# Refining a minibinder against ribosomal protein uS11

The target is uS11, a protein of the small ribosomal subunit, from a Patescibacteria bacterium.

Target sequence: MSPISKSKPSTTKITRTIPRGRIYITATFNNTIVSITDEKGNVVCWSSTGGSGFSGSRKSSPYAATVTVENAINKAKAYGMHEMELFLKGPGPGRDAALRVLRAQKIHVPMIADLTPVPHNGTKPRKQKHNR

The binder is a helical miniprotein of 73 residues.

Starting design: SAQARLERNIRGILEEFRQAEEAIPLSEEMKRALRRKFRGFIRELRRSGEATMDLFNAFMEEALDEVIEAANQ

Here is the predicted structure of the unmutated complex.
């Protein structure tokens, strides 16, 4: 008998094997939130910078984002997930962290889609040489 | 005072919950279920007199997993 109650339910039953899914990286100003879904878009697990043991008013570190992505992927591996389509939402350091971790974990990424609004491409928010 | 500190910590937890809810692609039904659980959690924090971000993170991980599992049934 384990002497300590498990910090996570290690008896959570995996009733399905999900070999392929989607990983959504939502990057905000000072936070990274990772959601992993099946092919139909049903969320199966998630992780955040706060839930990964990082606290502090603004978690903007690329390192914190990396840990967050690793946490989510580890949960997804319990389903046997080997392949993930990558969906990116918003600018920030979580984007690079996600690509680095997926590569290091040898997760096949057959598709990358950027869900960030189009104005990023056609209307750059600042000109470097604004007369101010 | 201990009561003022408790309310201050709860307020920070409310803001963290709001940010998480906006970032995770939850359906409206899932949001309603999560908010119901969260209200019970806040009530328990007030009853116990102890509110920490660690307690919130543990609550969120478990509550959200439950909501997600129920929606995928």
């Amino acid at each position: 008998m384990s002497p300590i109650s498990k910090s996570k339910p290690s008896t959570t039953k995996i009733t399905r094997t999900i070999p392929r899914g989607r990983i959504y990286i939502t990057a905000t100003f000072n936070n990274t939130i990772v959601s992993i879904t099946d092919e139909k878009g049903n969320v199966v697990c998630w992780s955040s910078t706060g839930g990964s043991g990082f606290s502090g008013s603004r978690k903007s570190s690329p390192y914190a984002a990396t840990v967050t992505v690793e946490n989510a992927i580890n949960k997804a591996k319990a389903y046997g997930m080997h392949e993930m389509e990558l969906f990116l939402k918003g600018p920030g350091p979580g984007r690079d962290a996600a690509l680095r971790v997926l590569r290091a974990q040898k997760i096949h990424v057959p598709m990358i889609a950027d869900l960030t609004p189009v104005p990023h491409n056609g209307t750059k928010p600042r000109k470097q040489k604004h007369n101010r | 005072s201990a009561q003022a500190r408790l309310e201050r910590n709860i307020r920070g937890i409310l803001e963290e919950f709001r940010q998480a809810e906006e970032a995770i692609p939850l359906s409206e039904e899932m949001k309603r279920a999560l908010r119901r659980k969260f209200r019970g959690f806040i009530r328990e924090l007030r009853r116990s007199g102890e509110a920490t971000m660690d307690l919130f993170n543990a609550f969120m991980e478990e509550a959200l997993d439950e909501v997600i599992e129920a929606a995928n049934q």

The site is largely a face of β-strands carrying target residues Y24, T26, I33, S35, V43 and W46, bordered by loops and by helical G50 and K59. Structures and effects on binding all come from prediction, so they are plausible estimates, not measurements.

Each design makes one or more substitutions in the template, meaning the best binder so far. The starting design is the first template.

## Design 1

The substitutions are A to L at position 23, in helix 1, and I to V at position 24, in the following loop. Binder A23 rests against target T26 and I33, and binder I24 against I33 and W46.

The pair is predicted to be damaging, and the template stays. No reliable binding arrangement emerges. Leucine may crowd a snug spot, or valine may leave a gap, but the two effects cannot be separated.

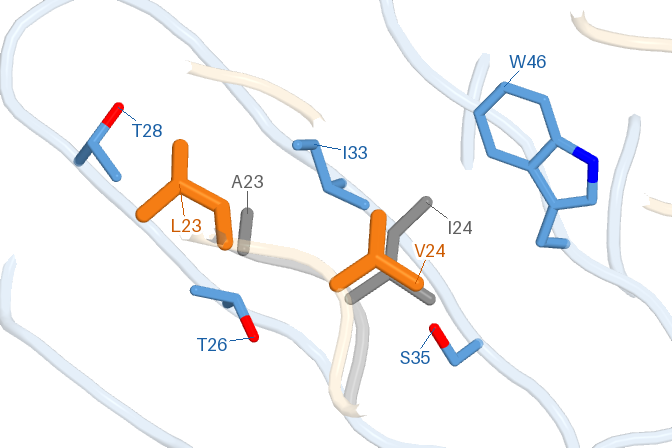
A to L at position 23 and I to V at position 24, laid onto the earlier pose near target T26, I33 and W46, with old side chains gray, new ones orange and target residues blue. Only one of the repeated predictions is pictured each time, with dashes for its possible hydrogen bonds; the text follows the consensus of the predictions, so the two can differ.

## Design 2

This design combines I to F at position 24 with I to E at position 68. Binder I24 touches target I33 and W46, while I68, in helix 3, lies on target V43 and V44.

It ranks level with the template and is set aside. The binder shifts, with F24 against target S35 and W46, and E68 against N42 and V43, hydrogen bonding to the V43 backbone. Binder E16 and Q19 gain hydrogen bonds to target N31, and N57 to the backbone of G51. These polar contacts may offset lost hydrophobic packing.

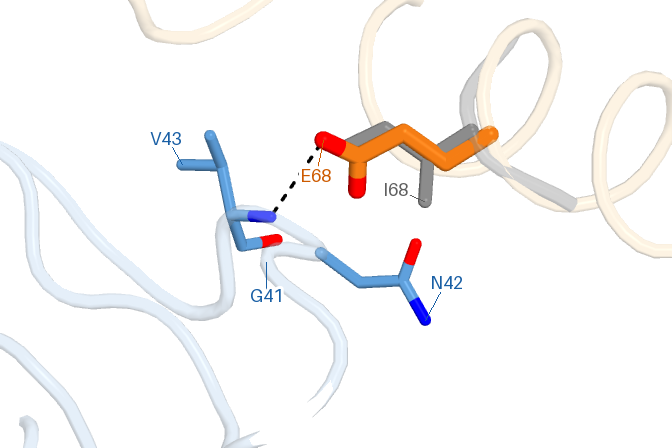
I to E at position 68 beside target G41, N42 and V43, with the old binder laid onto the new pose.

## Design 3

The substitution is N to H at position 57, in helix 3, where the asparagine only grazes target G50.

Histidine is predicted to be tolerated, with no gain, so the template is unchanged. H57 lies against G50 and hydrogen bonds to target K59. An exposed hydrogen bond competes with water, which may be why it adds little.

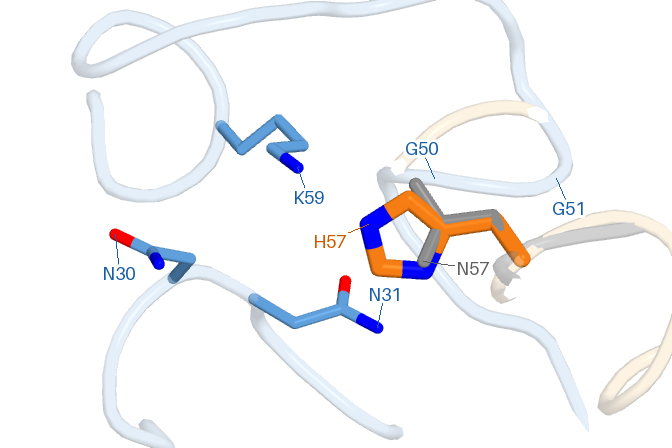
N to H at position 57 near target G50, G51 and K59, with the old binder laid onto the new pose.

## Design 4

Helix 3 receives M to I at position 60 and I to Y at position 68. Binder M60 leans on target W46, and I68 on V43 and V44.

The design scores below the template and is dropped. Its placement on the target is too uncertain to read contacts from. Branched isoleucine may fit less well than flexible methionine, or tyrosine may be too bulky.

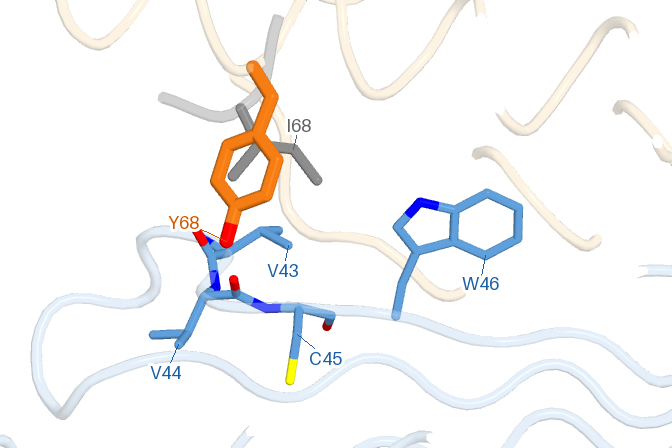
I to Y at position 68 beside target V43, V44 and W46.

## Design 5

Next comes L to R at position 14, a helix 1 residue with no consistent target contact.

The ranking is essentially unchanged, and the template stays. R14 also stays clear of the target. Elsewhere, contacts are traded: binder E16 reaches target T28, I24 reaches S35 and D54 pairs with K59, while A23 leaves I33 and I68 leaves V44. These gains and losses may roughly cancel.

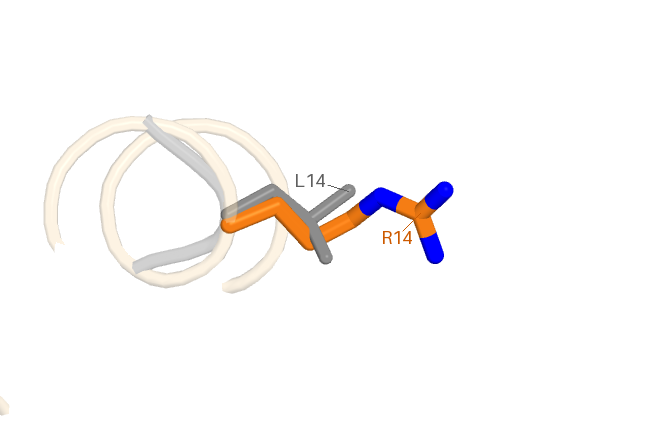
L to R at position 14, with the old binder laid onto the new pose and no target residue close enough to draw.

## Design 6

The substitution is E to R at position 61, in helix 3. The glutamate forms a salt bridge with target K75.

The charge reversal is computed to be neutral and is not kept. R61 only brushes target W46, and the salt bridge is gone, suggesting that this ion pair contributes little.

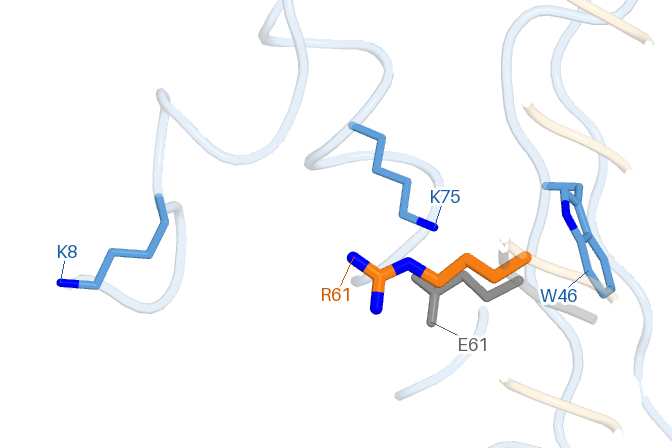
E to R at position 61 near target K8, W46 and K75.

## Design 7

This design makes E to K at position 61, again replacing the salt-bridge partner of target K75.

Lysine is predicted to be advantageous, and this becomes the template. K61 makes only glancing contact with target W46, but binder I68 now packs against that ring. Charge alone cannot explain the gain, since arginine gives none. The slimmer lysine may let helix 3 settle more closely.

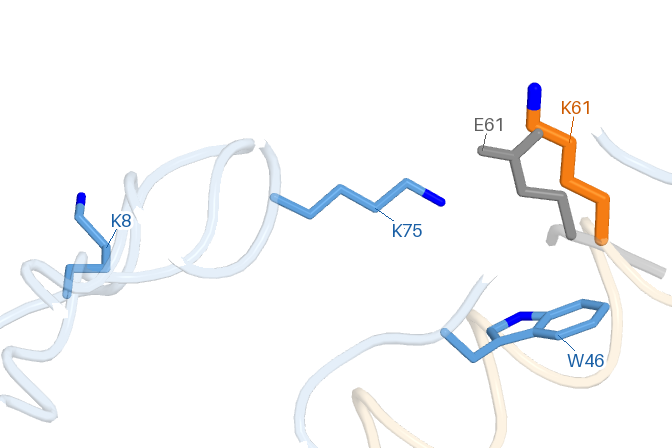
E to K at position 61 near target K8, W46 and K75.

## Design 8

The substitution is E to M at position 21, a helix 1 residue that does not regularly touch the target.

The modelled interaction gets stronger, so M21 joins K61 in the template. Methionine makes no lasting target contact either, but binder E16 gains a hydrogen bond to target N30, and M53 packs against the same residue. The effect is probably indirect, perhaps through the way the binder's helices sit together.

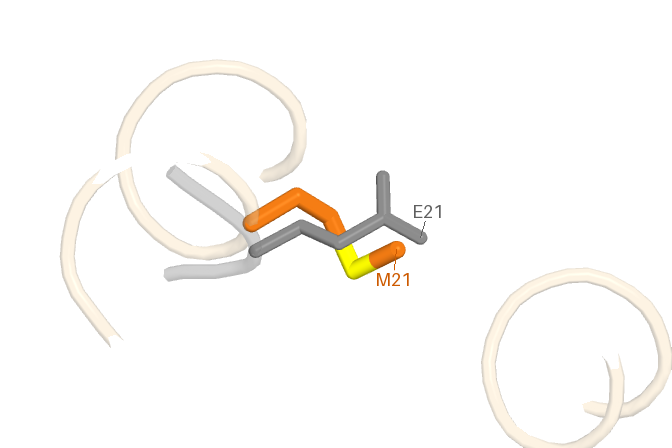
E to M at position 21, with no target residue close enough to draw.

## Design 9

Here E to R at position 16 accompanies K to L at position 61. Binder E16, in helix 1, hydrogen bonds to target T28, N30 and N31. In this template, K61 rests on target G51.

The design ranks far lower and is discarded, with no dependable pose to inspect. Arginine cannot accept hydrogen bonds as glutamate does and might be repelled by target K59, while leucine lacks the reach of lysine. Either could be responsible.

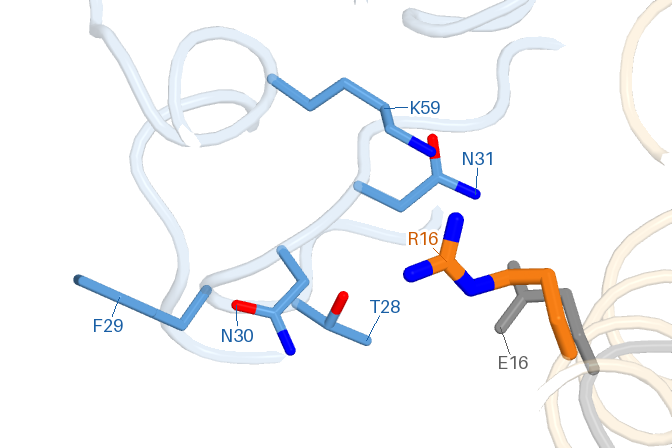
E to R at position 16 near target T28, N30, N31 and K59.

## Design 10

Helix 1 takes E to M at position 16 and A to Y at position 20. Binder E16 hydrogen bonds to target T28, N30 and N31, whereas the small A20 hardly reaches T28 and I33.

The pair is computed to be favorable and enters the template. The binder shifts so that M16 lies on target N31, while Y20 packs against I33, W46 and S48 and hydrogen bonds to S48. The backbone of binder E22 gains a hydrogen bond to target K89, and A23 and I24 add contacts with I33 and S35, respectively. Binder Q19 and M53 lose contacts along target T28 to N30.

Tyrosine plausibly fills empty space, pairing a ring for the hydrophobic surface with a hydroxyl for serine. However, neither substitution is tested alone, so the credit belongs to the pair.

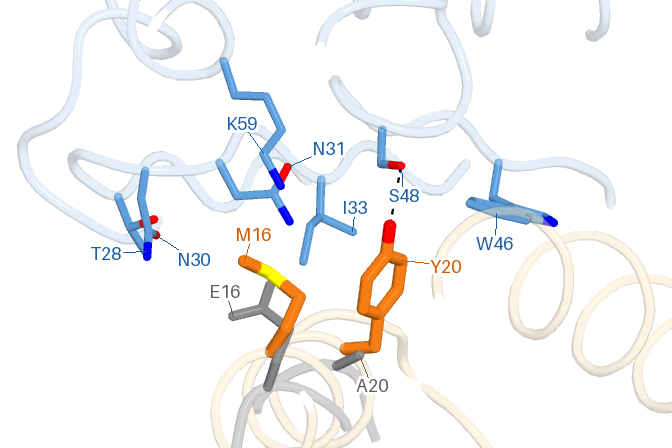
E to M at position 16 and A to Y at position 20 near target N31, I33, W46 and S48.

## Design 11

The substitution is P to F at position 25, in the loop after helix 1. The proline nestles against target Y24 and V43.

Phenylalanine is predicted to be strongly damaging, and proline stays. F25 touches Y24 but not V43. The hydrogen bond from binder E22 to target K89 disappears, as does the packing of K61 on target W46. Proline's compact, rigid ring probably holds the loop in a shape that suits the site.

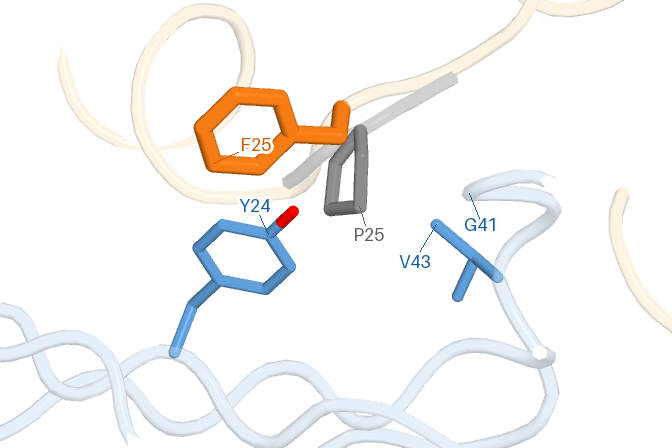
P to F at position 25 near target Y24, G41 and V43, with the old binder laid onto the new pose.

## Design 12

This design makes N to L at position 57, where the asparagine now sits against target G50.

The modelled interaction gets much weaker, and the template stands. L57 still touches G50, but binder M16 leaves target N31 and E22 loses its bond to K89. Glycine leaves backbone exposed, which may suit a small polar neighbor better than leucine.

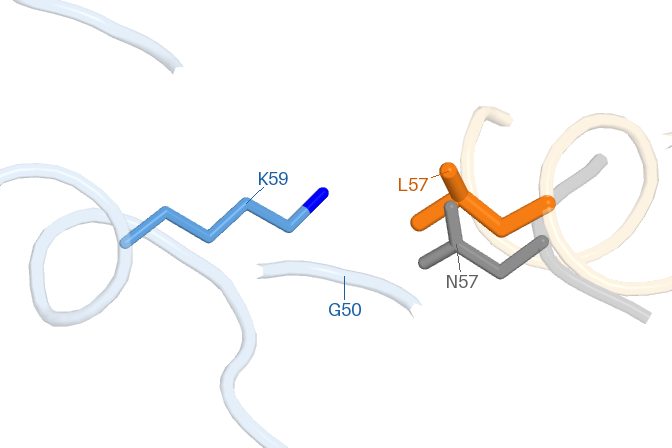
N to L at position 57 near target G50 and K59.

## Design 13

The substitutions are Q to I at position 19 and N to A at position 57. Binder Q19, in helix 1, skims target T28, N30, N31 and I33, and N57 lies on G50.

The result scores far below the template and is not kept. The prediction finds no convincing placement for the binder. Both substitutions remove an amide beside polar target groups, which may matter, though their shares of the loss are unknown.

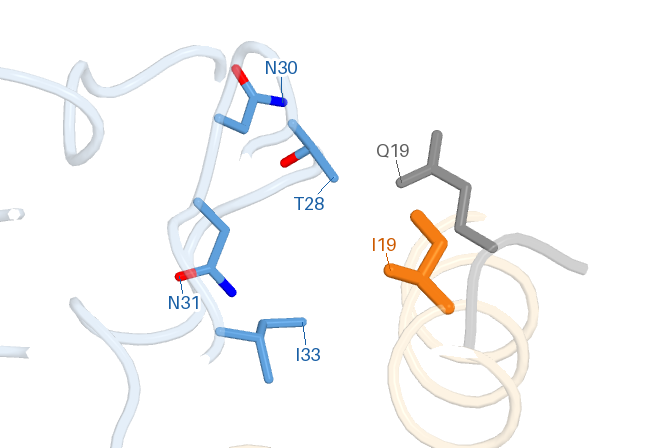
Q to I at position 19 near target T28, N30, N31 and I33.

## Design 14

Helix 3 receives D to E at position 65. The aspartate hydrogen bonds to target W46.

This is computed to be unfavorable, so aspartate remains. E65 holds no stable contact with the target. The charge is the same, so the extra methylene probably carries the carboxylate out of position.

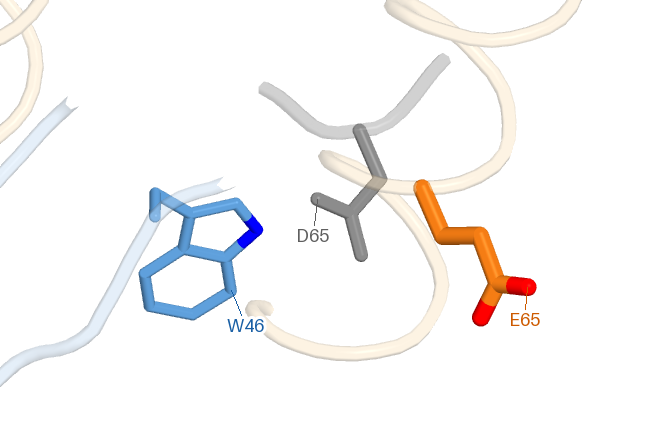
D to E at position 65 beside target W46.

## Design 15

The substitution is K to Y at position 61, where lysine now lies against target W46.

The design ranks much lower, leaving the template in place. Y61 only grazes W46 and G51, and binder E22 loses its bond to target K89. A rigid ring seems unable to follow the tryptophan surface as a flexible chain can.

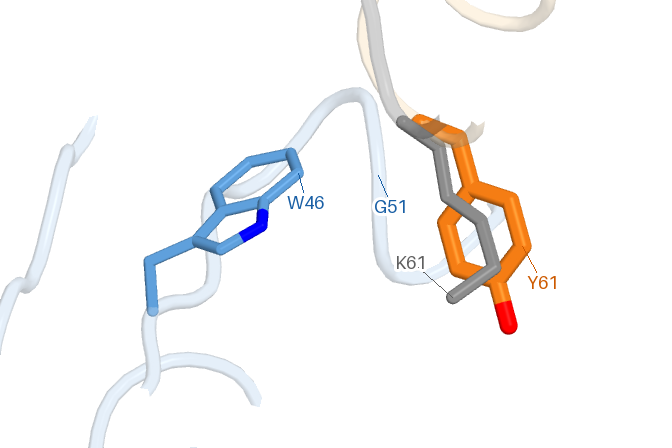
K to Y at position 61 near target W46 and G51.

## Design 16

The loop receives I to L at position 24. The isoleucine spans target I33, S35 and V43.

The modelled interaction weakens, and isoleucine is retained. L24 keeps only I33, and a new hydrogen bond from binder Q19 to target T28 does not compensate. The two side chains are the same size, so branching probably determines the fit in this pose.

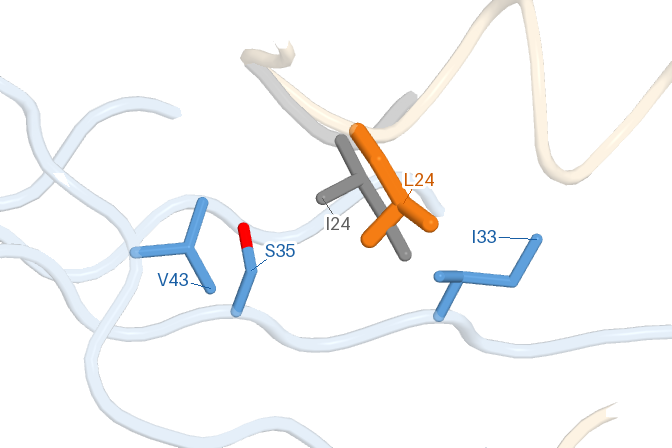
I to L at position 24 near target I33, S35 and V43.

## Design 17

This design joins K to H at position 61 with L to V at position 64. Both original helix 3 residues pack against target W46.

It scores below the template and is set aside. V64 still touches W46, but H61 moves to G51. Binder I24 trades target I33 and S35 for W46, P25 picks up S35, and E22 loses its bond to K89. Shorter side chains around the tryptophan may let the binder slip, though neither substitution can be singled out.

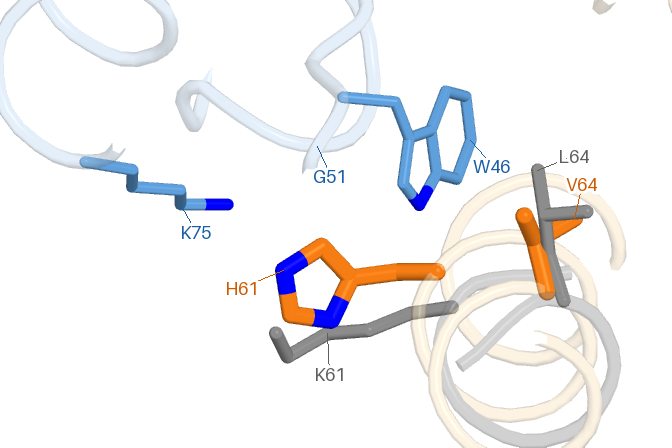
K to H at position 61 and L to V at position 64 near target W46, G51 and K75.

## Design 18

The substitution is N to H at position 57, as in design 3 but on the current template, where asparagine rests on target G50.

This time histidine is predicted to be severely damaging, and it is not kept. H57 touches G50 and G51, without the earlier hydrogen bond to K59. The contacts do not explain so large a loss, though the shifted pose may leave less room for a ring. Tolerance on one template need not carry over to another.

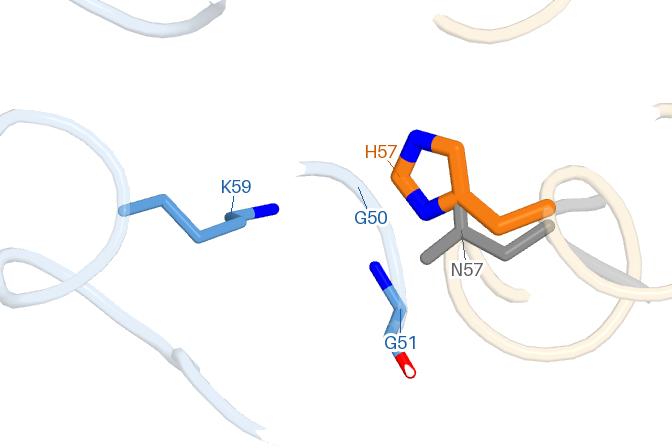
N to H at position 57 near target G50, G51 and K59.

## What this target wants from a binder

The best binder is design 10, which ranks far above the start and has a confidently predicted interface. It carries E to M at position 16, A to Y at position 20, E to M at position 21 and E to K at position 61.

Final design: SAQARLERNIRGILEMFRQYMEAIPLSEEMKRALRRKFRGFIRELRRSGEATMDLFNAFMKEALDEVIEAANQ

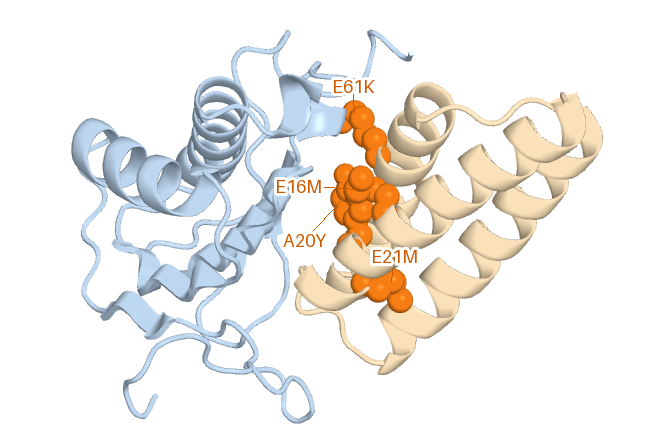
The final complex, with the target pale blue, the binder pale orange and side chains that differ from the start shown as orange spheres.

The predictions favor close packing over target I33, V43 and W46, supported by hydrogen bonds. In helix 1, they favor tyrosine at position 20, reaching W46 and S48, together with methionine at position 16 against N31. Methionine at position 21 appears to help indirectly. The best design keeps a small A23 against target T26 and I33, and the backbone of E22 bonded to target K89. The loop does best with β-branched I24 and compact, rigid P25.

In helix 3, the predictions favor a small polar asparagine at position 57 against target G50. Target W46 is met by flexible K61, hydrophobic L64 and the short carboxylate of D65. Binder I68 packs on target V43, whose backbone hydrogen bonds to binder N72.

On this final template, the substitutions to avoid are leucine at position 24, phenylalanine at 25, leucine or histidine at 57, tyrosine at 61 and glutamate at 65. Even conservative substitutions can weaken the predicted binding, so the shape and reach of a side chain deserve as much attention as its charge or hydrophobicity.